How does a small helical protein cover a greasy patch that has acidic side chains at its edges? That is the problem posed by this site on a bacterial DUF1330 domain-containing protein, where phenylalanines, prolines and methionines lie near a glutamate and a pair of aspartates. Burying nonpolar surface is generally favorable, but taking water away from a charge has a cost.

The target sequence is: MEAYFIISYDIVDFETFQNYPPAVLGILQQYGGELLVSDTDAVVIEGERKMMHAIIKFPSQEMAMECFNSEEYQAVRAFRVNSTKDNTVIMAKAFNPNA

The starting design, a 94-residue minibinder, is: GLSKEDLKKVKGIAKYIAVLVKMAKGNPVMLQQAKRMQRIGFKMIEKEKIEEAAKQLIKDMRIEFKKKGLSEKEYKIAAKMAKEAAKEVKKEKS

The two are predicted to dock like this:
């Protein structure tokens, strides 16, 4: 069953943050991750938004968690954590009510 | 003039724009991410200073694009996008 990382945060240090996207994209792909949304101009319908909203699709929860727990991802995670605030990183399952 | 804080933000954004343009490898859909980031940068600047911030961003992008081996063509595209983004954001703040 497919799984999704649902991500939001504010970027507060663009100089440090610049290191994260080129370091992380290949790692996501190694675990079957597909970047579906990376939006810095999301439209507020209700509530409040952050500067960045992203969604990454994985083939399974196991592959998503293996990616997150991997040595290669954990090595680059600091570029995001040290350059952002108010992070949300949530793993959610695909909605398949008729499967 | 731009404040020290604003100059630091613009410099950091120029570095990130260079990364985004390099990752795009000419893909026009991915180049839109660079323009979105330029717009974010200008939204953080007071309306009266946006044109000055755009000039500074273009200057800083020239340095960063050269450092990252980006072409003159890529720089000219990014500079044109920055001018457009500044104009758009300035209108949105009125």
């Amino acid at each position: 069953m497919e799984a999704y990382f649902i991500i939001s945060y504010d970027i507060v240090d663009f100089e440090t943050f610049q290191n994260y996207p080129p370091a992380v994209l290949g790692i996501l792909q190694q675990y079957g991750g597909e970047l579906l949304v990376s939006d810095t101009d999301a439209v507020v319908i209700e509530g409040e938004r952050k500067m960045m909203h992203a969604i990454i699709k994985f083939p399974s929860q196991e592959m998503a968690m293996e990616c997150f727990n991997s040595e290669e991802y954990q090595a680059v995670r600091a570029f995001r954590v040290n350059s952002t605030k108010d992070n949300t990183v949530i793993m959610a399952k695909a909605f398949n009510p008729n499967a | 003039g731009l404040s020290k804080e604003d100059l630091k933000k613009v410099k950091g954004i120029a570095k990130y724009i260079a990364v985004l343009v390099k990752m795009a490898k000419g893909n026009p859909v991915m180049l839109q991410q660079a323009k979105r980031m330029q717009r974010i940068g200008f939204k953080m600047i007071e309306k009266e200073k946006i044109e000055e911030a755009a000039k500074q961003l273009i200057k800083d992008m020239r340095i960063e694009f050269k450092k990252k081996g980006l072409s003159e063509k890529e720089y000219k595209i990014a500079a044109k996008m920055a001018k457009e983004a500044a104009k758009e954001v300035k209108k949105e703040k009125s």

All structures and outcomes here are computed rather than measured, with each swap judged by how a structure predictor rates the interface. Every trial starts from the incumbent, the best design so far. Target residues are always marked as such, and all others belong to the binder.

Problem: What does Lys15Glu + Ile40Met do to the starting design?

Solution: It brings a large predicted loss. Lys15, on helix 1, forms a salt bridge with target Glu15, while Ile40, on helix 2, rests against target Thr40 and Met51. The variant cannot be placed reliably. Setting one glutamate opposite another plausibly causes repulsion, though the methionine may share the blame.

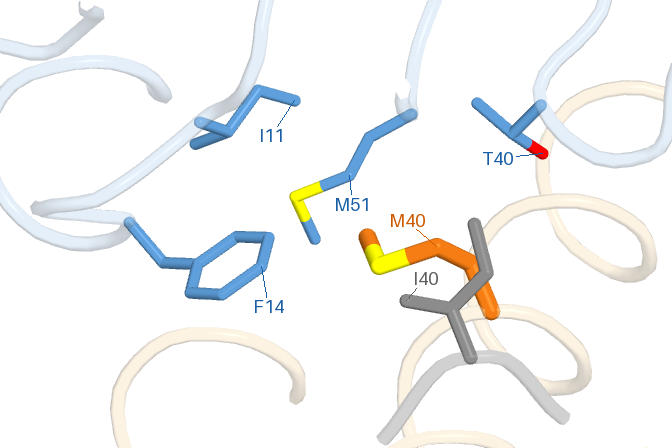
Ile40Met is shown with the old side chain gray, the new one orange, and target Ile11, Phe14, Thr40 and Met51 blue. Each close-up shows one of several predicted models, with close polar atoms joined by dashes; the text counts only contacts that most of the models share.

Problem: How does Arg36Asp + Lys43Arg, both on helix 2, fare?

Solution: It comes out far ahead in the prediction and becomes the incumbent. Arg43 keeps the lysine's salt bridge to target Asp41. Asp36, however, gives up a bridge to target Asp39 and lies close to that acid and target Asp41. Like charges should repel, so these contacts do not explain the gain.

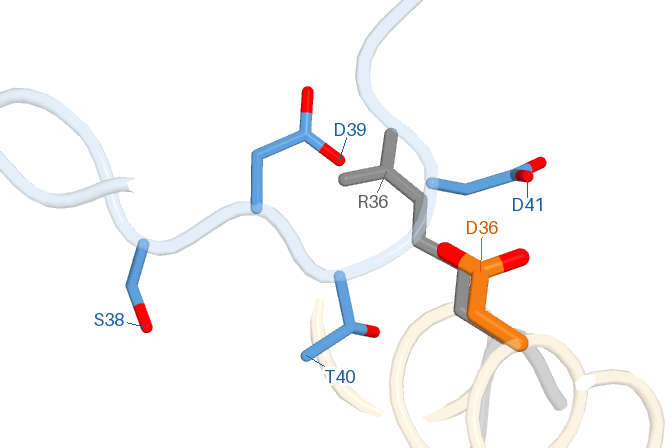
Arg36Asp is shown beside target Ser38, Asp39, Thr40 and Asp41.

Problem: What follows from Ile40Tyr + Lys68Gln?

Solution: The pair is inferior by the score. Tyr40 still meets target Met51 but trades target Thr40 for target Phe14. On helix 3, position 68 loses a glancing contact with target Gln18. The ring may be too bulky here, although its effect is not isolated.

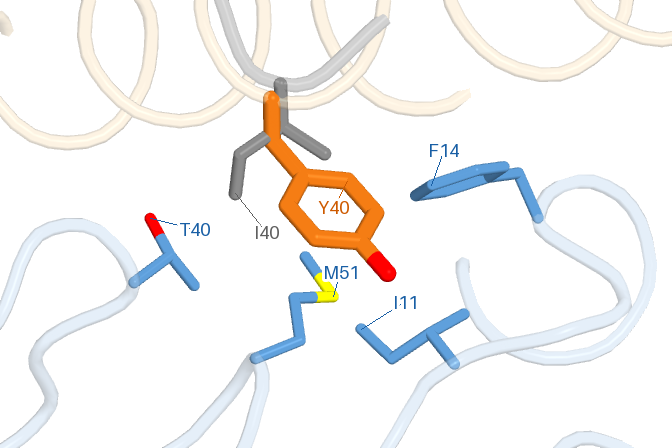
Ile40Tyr appears among target Ile11, Phe14, Thr40 and Met51.

Problem: How does helix 1 respond to Lys15Asn + Val19His?

Solution: Predicted binding is much weaker, and no dependable complex emerges. Asparagine lacks the charge that pairs with target Glu15, and histidine puts a larger, more polar group where valine touches target Pro22. Either could be responsible.

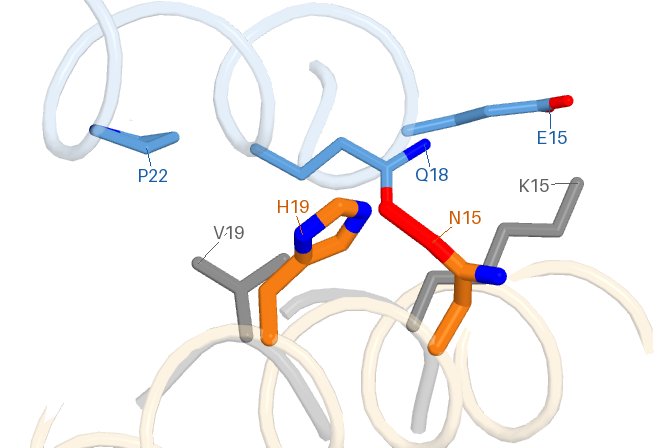
Lys15Asn + Val19His is drawn with target Glu15, Gln18 and Pro22.

Problem: What is the effect of Met23Val + Gln33Ser?

Solution: It is expected to hurt badly. In the incumbent, Met23 on helix 1 spans target Pro21, Pro22 and Leu25, and Gln33 on helix 2 hydrogen-bonds to the backbone of target Ser38. Both replacements are shorter and may fail to reach, but the variant's placement is too uncertain to tell.

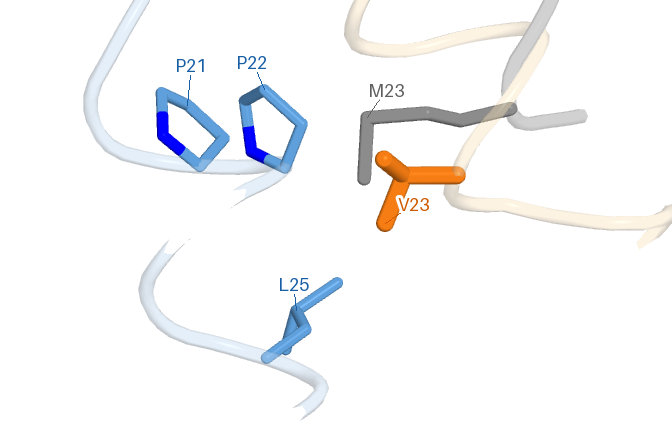
Met23Val is shown near target Pro21, Pro22 and Leu25.

Problem: Where does Gly12Ala + Arg43Leu rank?

Solution: It falls far behind in the prediction, without a trustworthy binding arrangement. Leucine cannot replace the salt bridge from Arg43 to target Asp41. Gly12, on helix 1, only grazes target Phe14 and Glu15, though an added methyl group might crowd them.

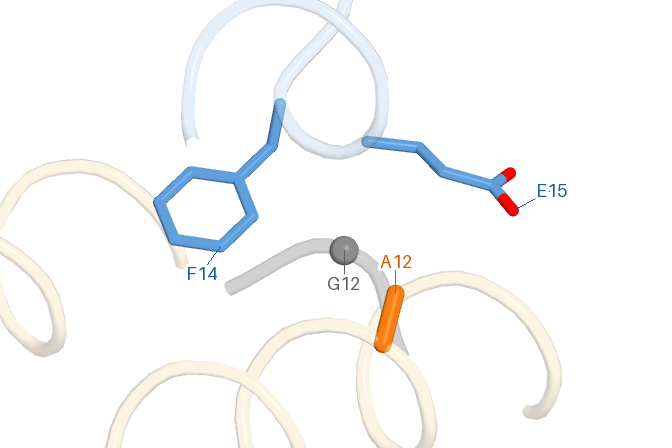
Gly12Ala appears beside target Phe14 and Glu15.

Problem: What happens with Tyr16Phe + Met23Leu?

Solution: The result is a predicted loss. On helix 1, Phe16 retains the tyrosine's contacts with target Phe17, Gln18 and Pro21 and adds target Phe14. Leu23 holds target Leu25 but lets go of both target prolines. That lost packing is a plausible cause, though the missing hydroxyl could also matter.

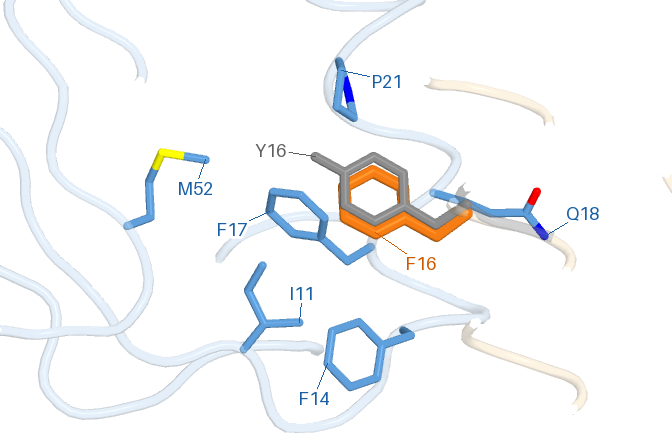
Tyr16Phe is drawn among target Phe14, Phe17, Gln18 and Pro21.

Problem: How does Ile13Thr + Asp36Arg compare with the incumbent?

Solution: It is far inferior by the score. Thr13, on helix 1, still touches target Phe14 but offers less nonpolar surface. Arg36 gains a salt bridge to target Asp41 while Arg39 loses its own, suggesting competition. Tyr16 shifts from target Pro21 toward target Ile11 and Phe14, and Ile40 leaves target Thr40. The cost cannot be assigned to either swap alone.

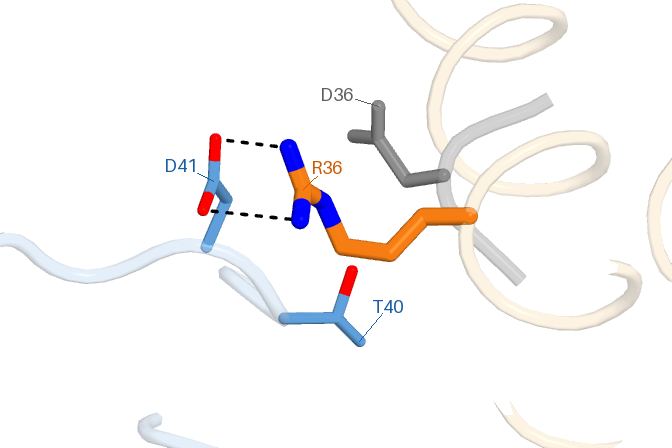
Asp36Arg is shown with target Thr40 and Asp41.

Problem: What comes of Tyr16Asn + Asp36Lys?

Solution: Predicted binding is far weaker, and the binder's position is unresolved. A small amide probably cannot cover target Phe17, Gln18 and Pro21 as tyrosine does. The charge reversal beside target Asp39 and Asp41 may contribute too.

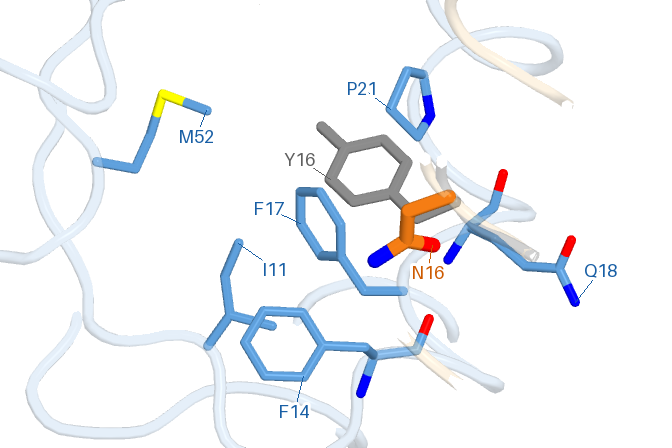
Tyr16Asn, laid onto the incumbent's pose, appears with target Phe14, Phe17, Gln18 and Pro21.

Problem: How does the design take Lys15Asp + Val19Ser?

Solution: It suffers a large predicted loss, with no reliable docking. Aspartate would confront target Glu15 with a like charge, and serine would offer target Pro22 little nonpolar surface. Once again these positions change together, so their shares are unknown.

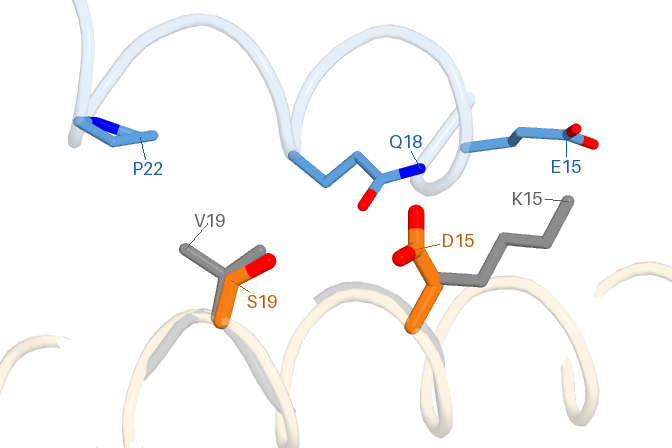
Lys15Asp + Val19Ser is overlaid on the incumbent's pose near target Glu15, Gln18 and Pro22.

Problem: What does Tyr16His + Met23Tyr bring?

Solution: It comes out far behind in the prediction. Both original residues lean on target Pro21 and its helical neighbors. A smaller polar ring at 16 and a bulky one at 23 may fit that surface poorly, but there is no credible model of the new contacts.

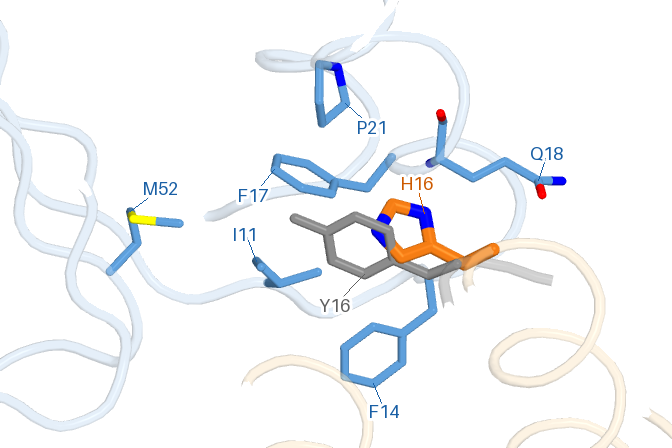
Tyr16His is shown among target Phe14, Phe17, Gln18 and Pro21.

Problem: How does helix 2 respond to Gln33Thr + Asp36Arg?

Solution: The pair is expected to hurt greatly. Thr33 loses the hydrogen bond to the backbone of target Ser38. Arg36 lies against target Asp41 without forming a salt bridge, and Arg43 loses its bridge to that residue. Giving up these polar links may account for the drop.

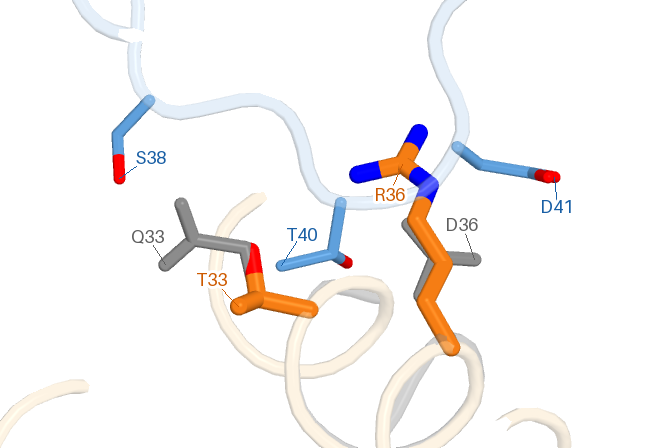
Gln33Thr + Asp36Arg is drawn with target Ser38, Thr40 and Asp41.

Problem: What does Asp36Lys do by itself?

Solution: Predicted binding is weaker. Lysine stays against target Asp41 and replaces a like-charge encounter with a salt bridge to target Asp39, which looks favorable. This trial therefore isolates a preference for aspartate over lysine that the contacts leave unexplained.

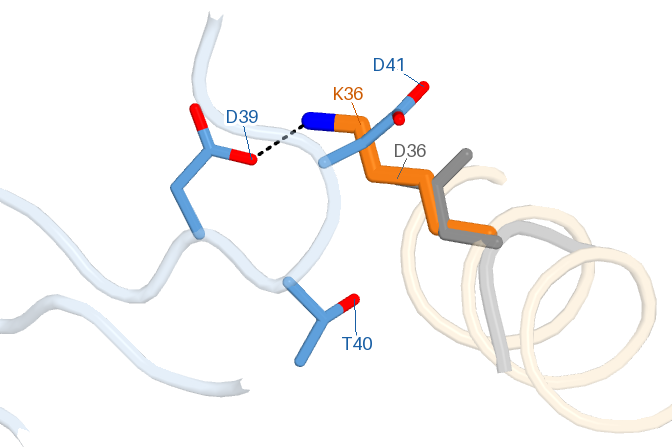
Asp36Lys appears beside target Asp39, Thr40 and Asp41.

Problem: What is the outcome of Ile13Leu?

Solution: It gives a large predicted gain and joins Asp36 and Arg43 in the incumbent. Both isomers touch target Phe14, but leucine branches farther from the backbone and generally suits helices better, so it may seat the ring more comfortably. Tyr16 now reaches target Phe14, and new hydrogen bonds link Gln33 to target Ser38 and Asp36 to target Thr40. In exchange, Tyr16 leaves target Pro21, Ile40 leaves target Thr40, and Arg43 loses its bridge to target Asp41.

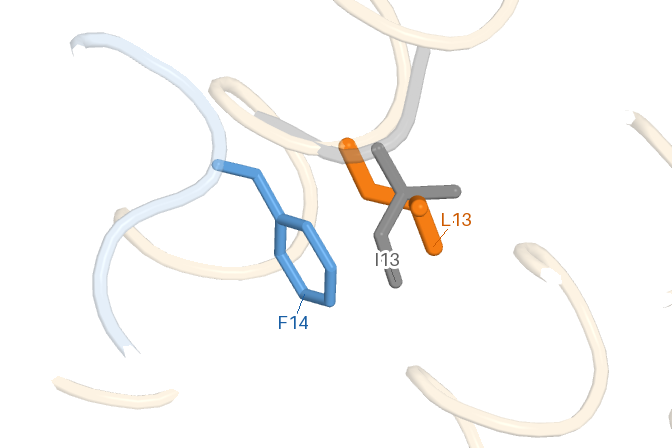
Ile13Leu is shown against target Phe14.

Problem: Where does Gly12Arg + Tyr16Phe stand?

Solution: It is far inferior by the score and has no convincing placement. Phenylalanine at 16 kept the tyrosine's contacts in an earlier trial, so suspicion falls on the long arginine, inserted where glycine just brushes target Phe14 and Glu15. Crowding there remains an inference.

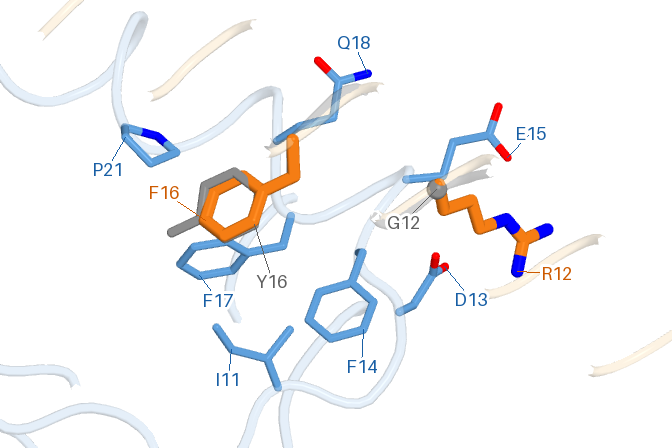
Gly12Arg + Tyr16Phe, laid onto the incumbent's pose, is drawn with target Phe14, Glu15, Phe17 and Gln18.

Problem: How does Lys15Arg + Tyr16Ala fare?

Solution: Predicted binding is much weaker, and the complex is poorly defined. Arginine preserves the positive charge facing target Glu15, whereas alanine removes most of the side chain covering target Phe14, Phe17 and Gln18. The lost covering seems the likelier cause.

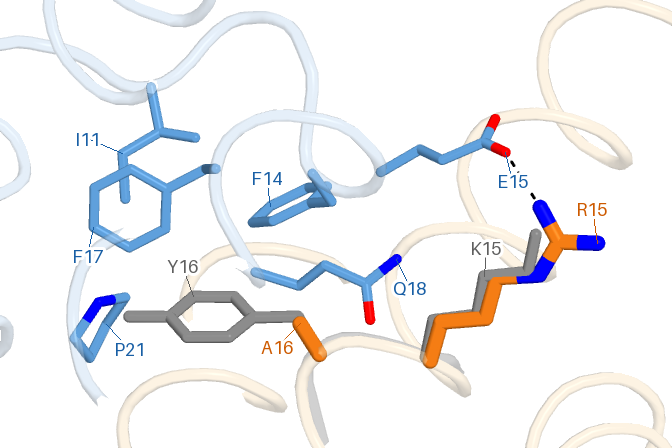
Lys15Arg + Tyr16Ala appears with target Phe14, Glu15, Phe17 and Gln18.

Problem: What follows from Tyr16Leu + Ile40Ala?

Solution: The pair is superior by the score, and both swaps enter the incumbent. Leu16 still covers target Phe14, Phe17 and Gln18, and Ala40 still meets target Met51. Arg43 regains its bridge to target Asp41, while the hydrogen bonds that came with Leu13 disappear and Asp36 parts from target Thr40. Smaller side chains may let the helices settle better, but neither swap can be credited alone.

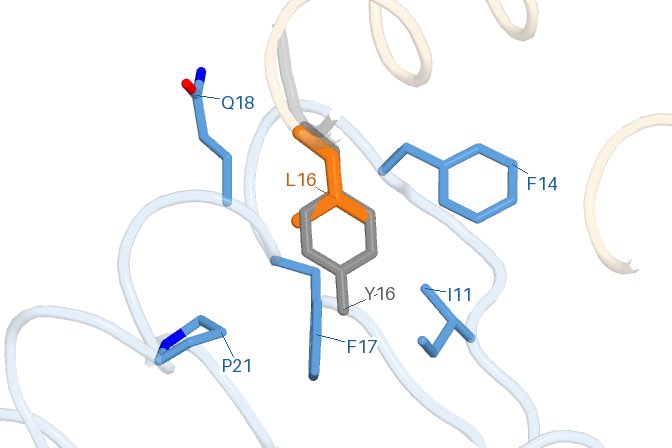
Tyr16Leu is shown among target Ile11, Phe14, Phe17, Gln18 and Pro21.

Problem: What is the effect of Gln33Asn + Met44Gln?

Solution: The prediction is about level, and the incumbent stays. Asn33 loses the backbone hydrogen bond to target Ser38. On helix 2, Gln44 keeps target Phe14, drops target Met51 and hydrogen-bonds to the backbone of target Ile11, while Lys9 gains contact with target Phe14. These changes may offset each other.

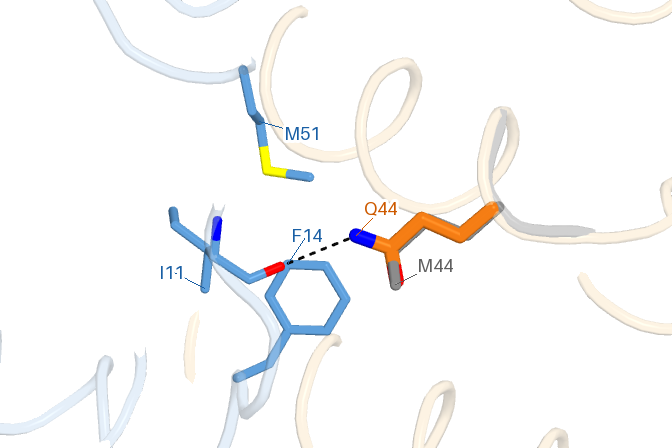
Met44Gln is drawn beside target Ile11, Phe14 and Met51.

Problem: How does Lys15Arg + Met23Phe compare?

Solution: It comes out behind in the prediction. Arg15 keeps the bridge to target Glu15 but leaves target Gln18, and Phe23 keeps target Pro22 while trading target Pro21 for target Leu25. Val19 and Leu20 take up the abandoned partners, so the contacts offer no clear explanation.

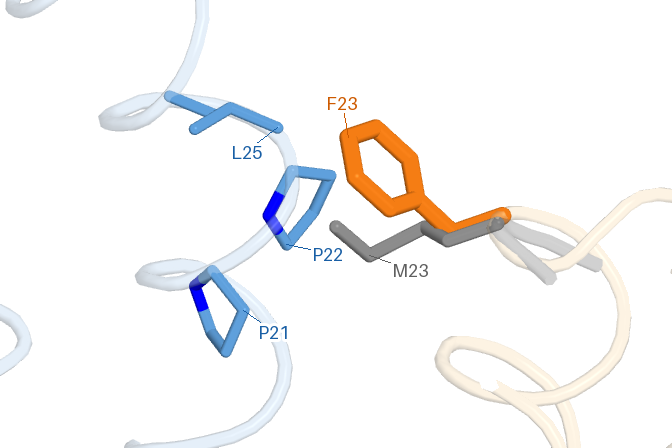
Met23Phe appears near target Pro21, Pro22 and Leu25.

The best design overall carries Ile13Leu + Tyr16Leu + Arg36Asp + Ile40Ala + Lys43Arg. It is far superior to the start by the score, and its interface is predicted with confidence.

Its sequence is: GLSKEDLKKVKGLAKLIAVLVKMAKGNPVMLQQAKDMQRAGFRMIEKEKIEEAAKQLIKDMRIEFKKKGLSEKEYKIAAKMAKEAAKEVKKEKS

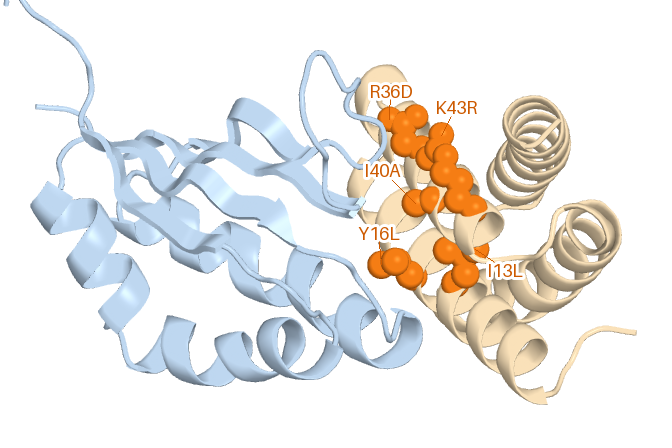
The whole final complex shows the target in pale blue and the binder in pale orange, with side chains that differ from the start as orange spheres.

What, then, does this target want? The predictions favor nonpolar side chains around target Phe14, supplied by Leu13, Leu16 and Met44, with leucine at 13 the clearest single gain. Along helix 1 they favor Lys15 opposite target Glu15, Val19 on target Pro22, and a flexible Met23 across target Pro21 and Pro22. On helix 2 they favor Gln33 reaching the backbone of target Ser38, a small Ala40 against target Met51, and Arg43 paired with target Asp41. Asp36 is preferred despite its acidic neighbors. Met37, on target Ile11 and Thr40, and Arg39, bridging to target Asp41, complete the modelled interface but are never varied.

The predictions disfavor losing the positive charge at 15 or 43, a tiny or small polar residue at 16, polar residues at 19, added bulk at 12 or 40, and a positive charge at 36. Most of these cautions rest on paired swaps, so they apply more firmly to the combinations tried than to any single residue.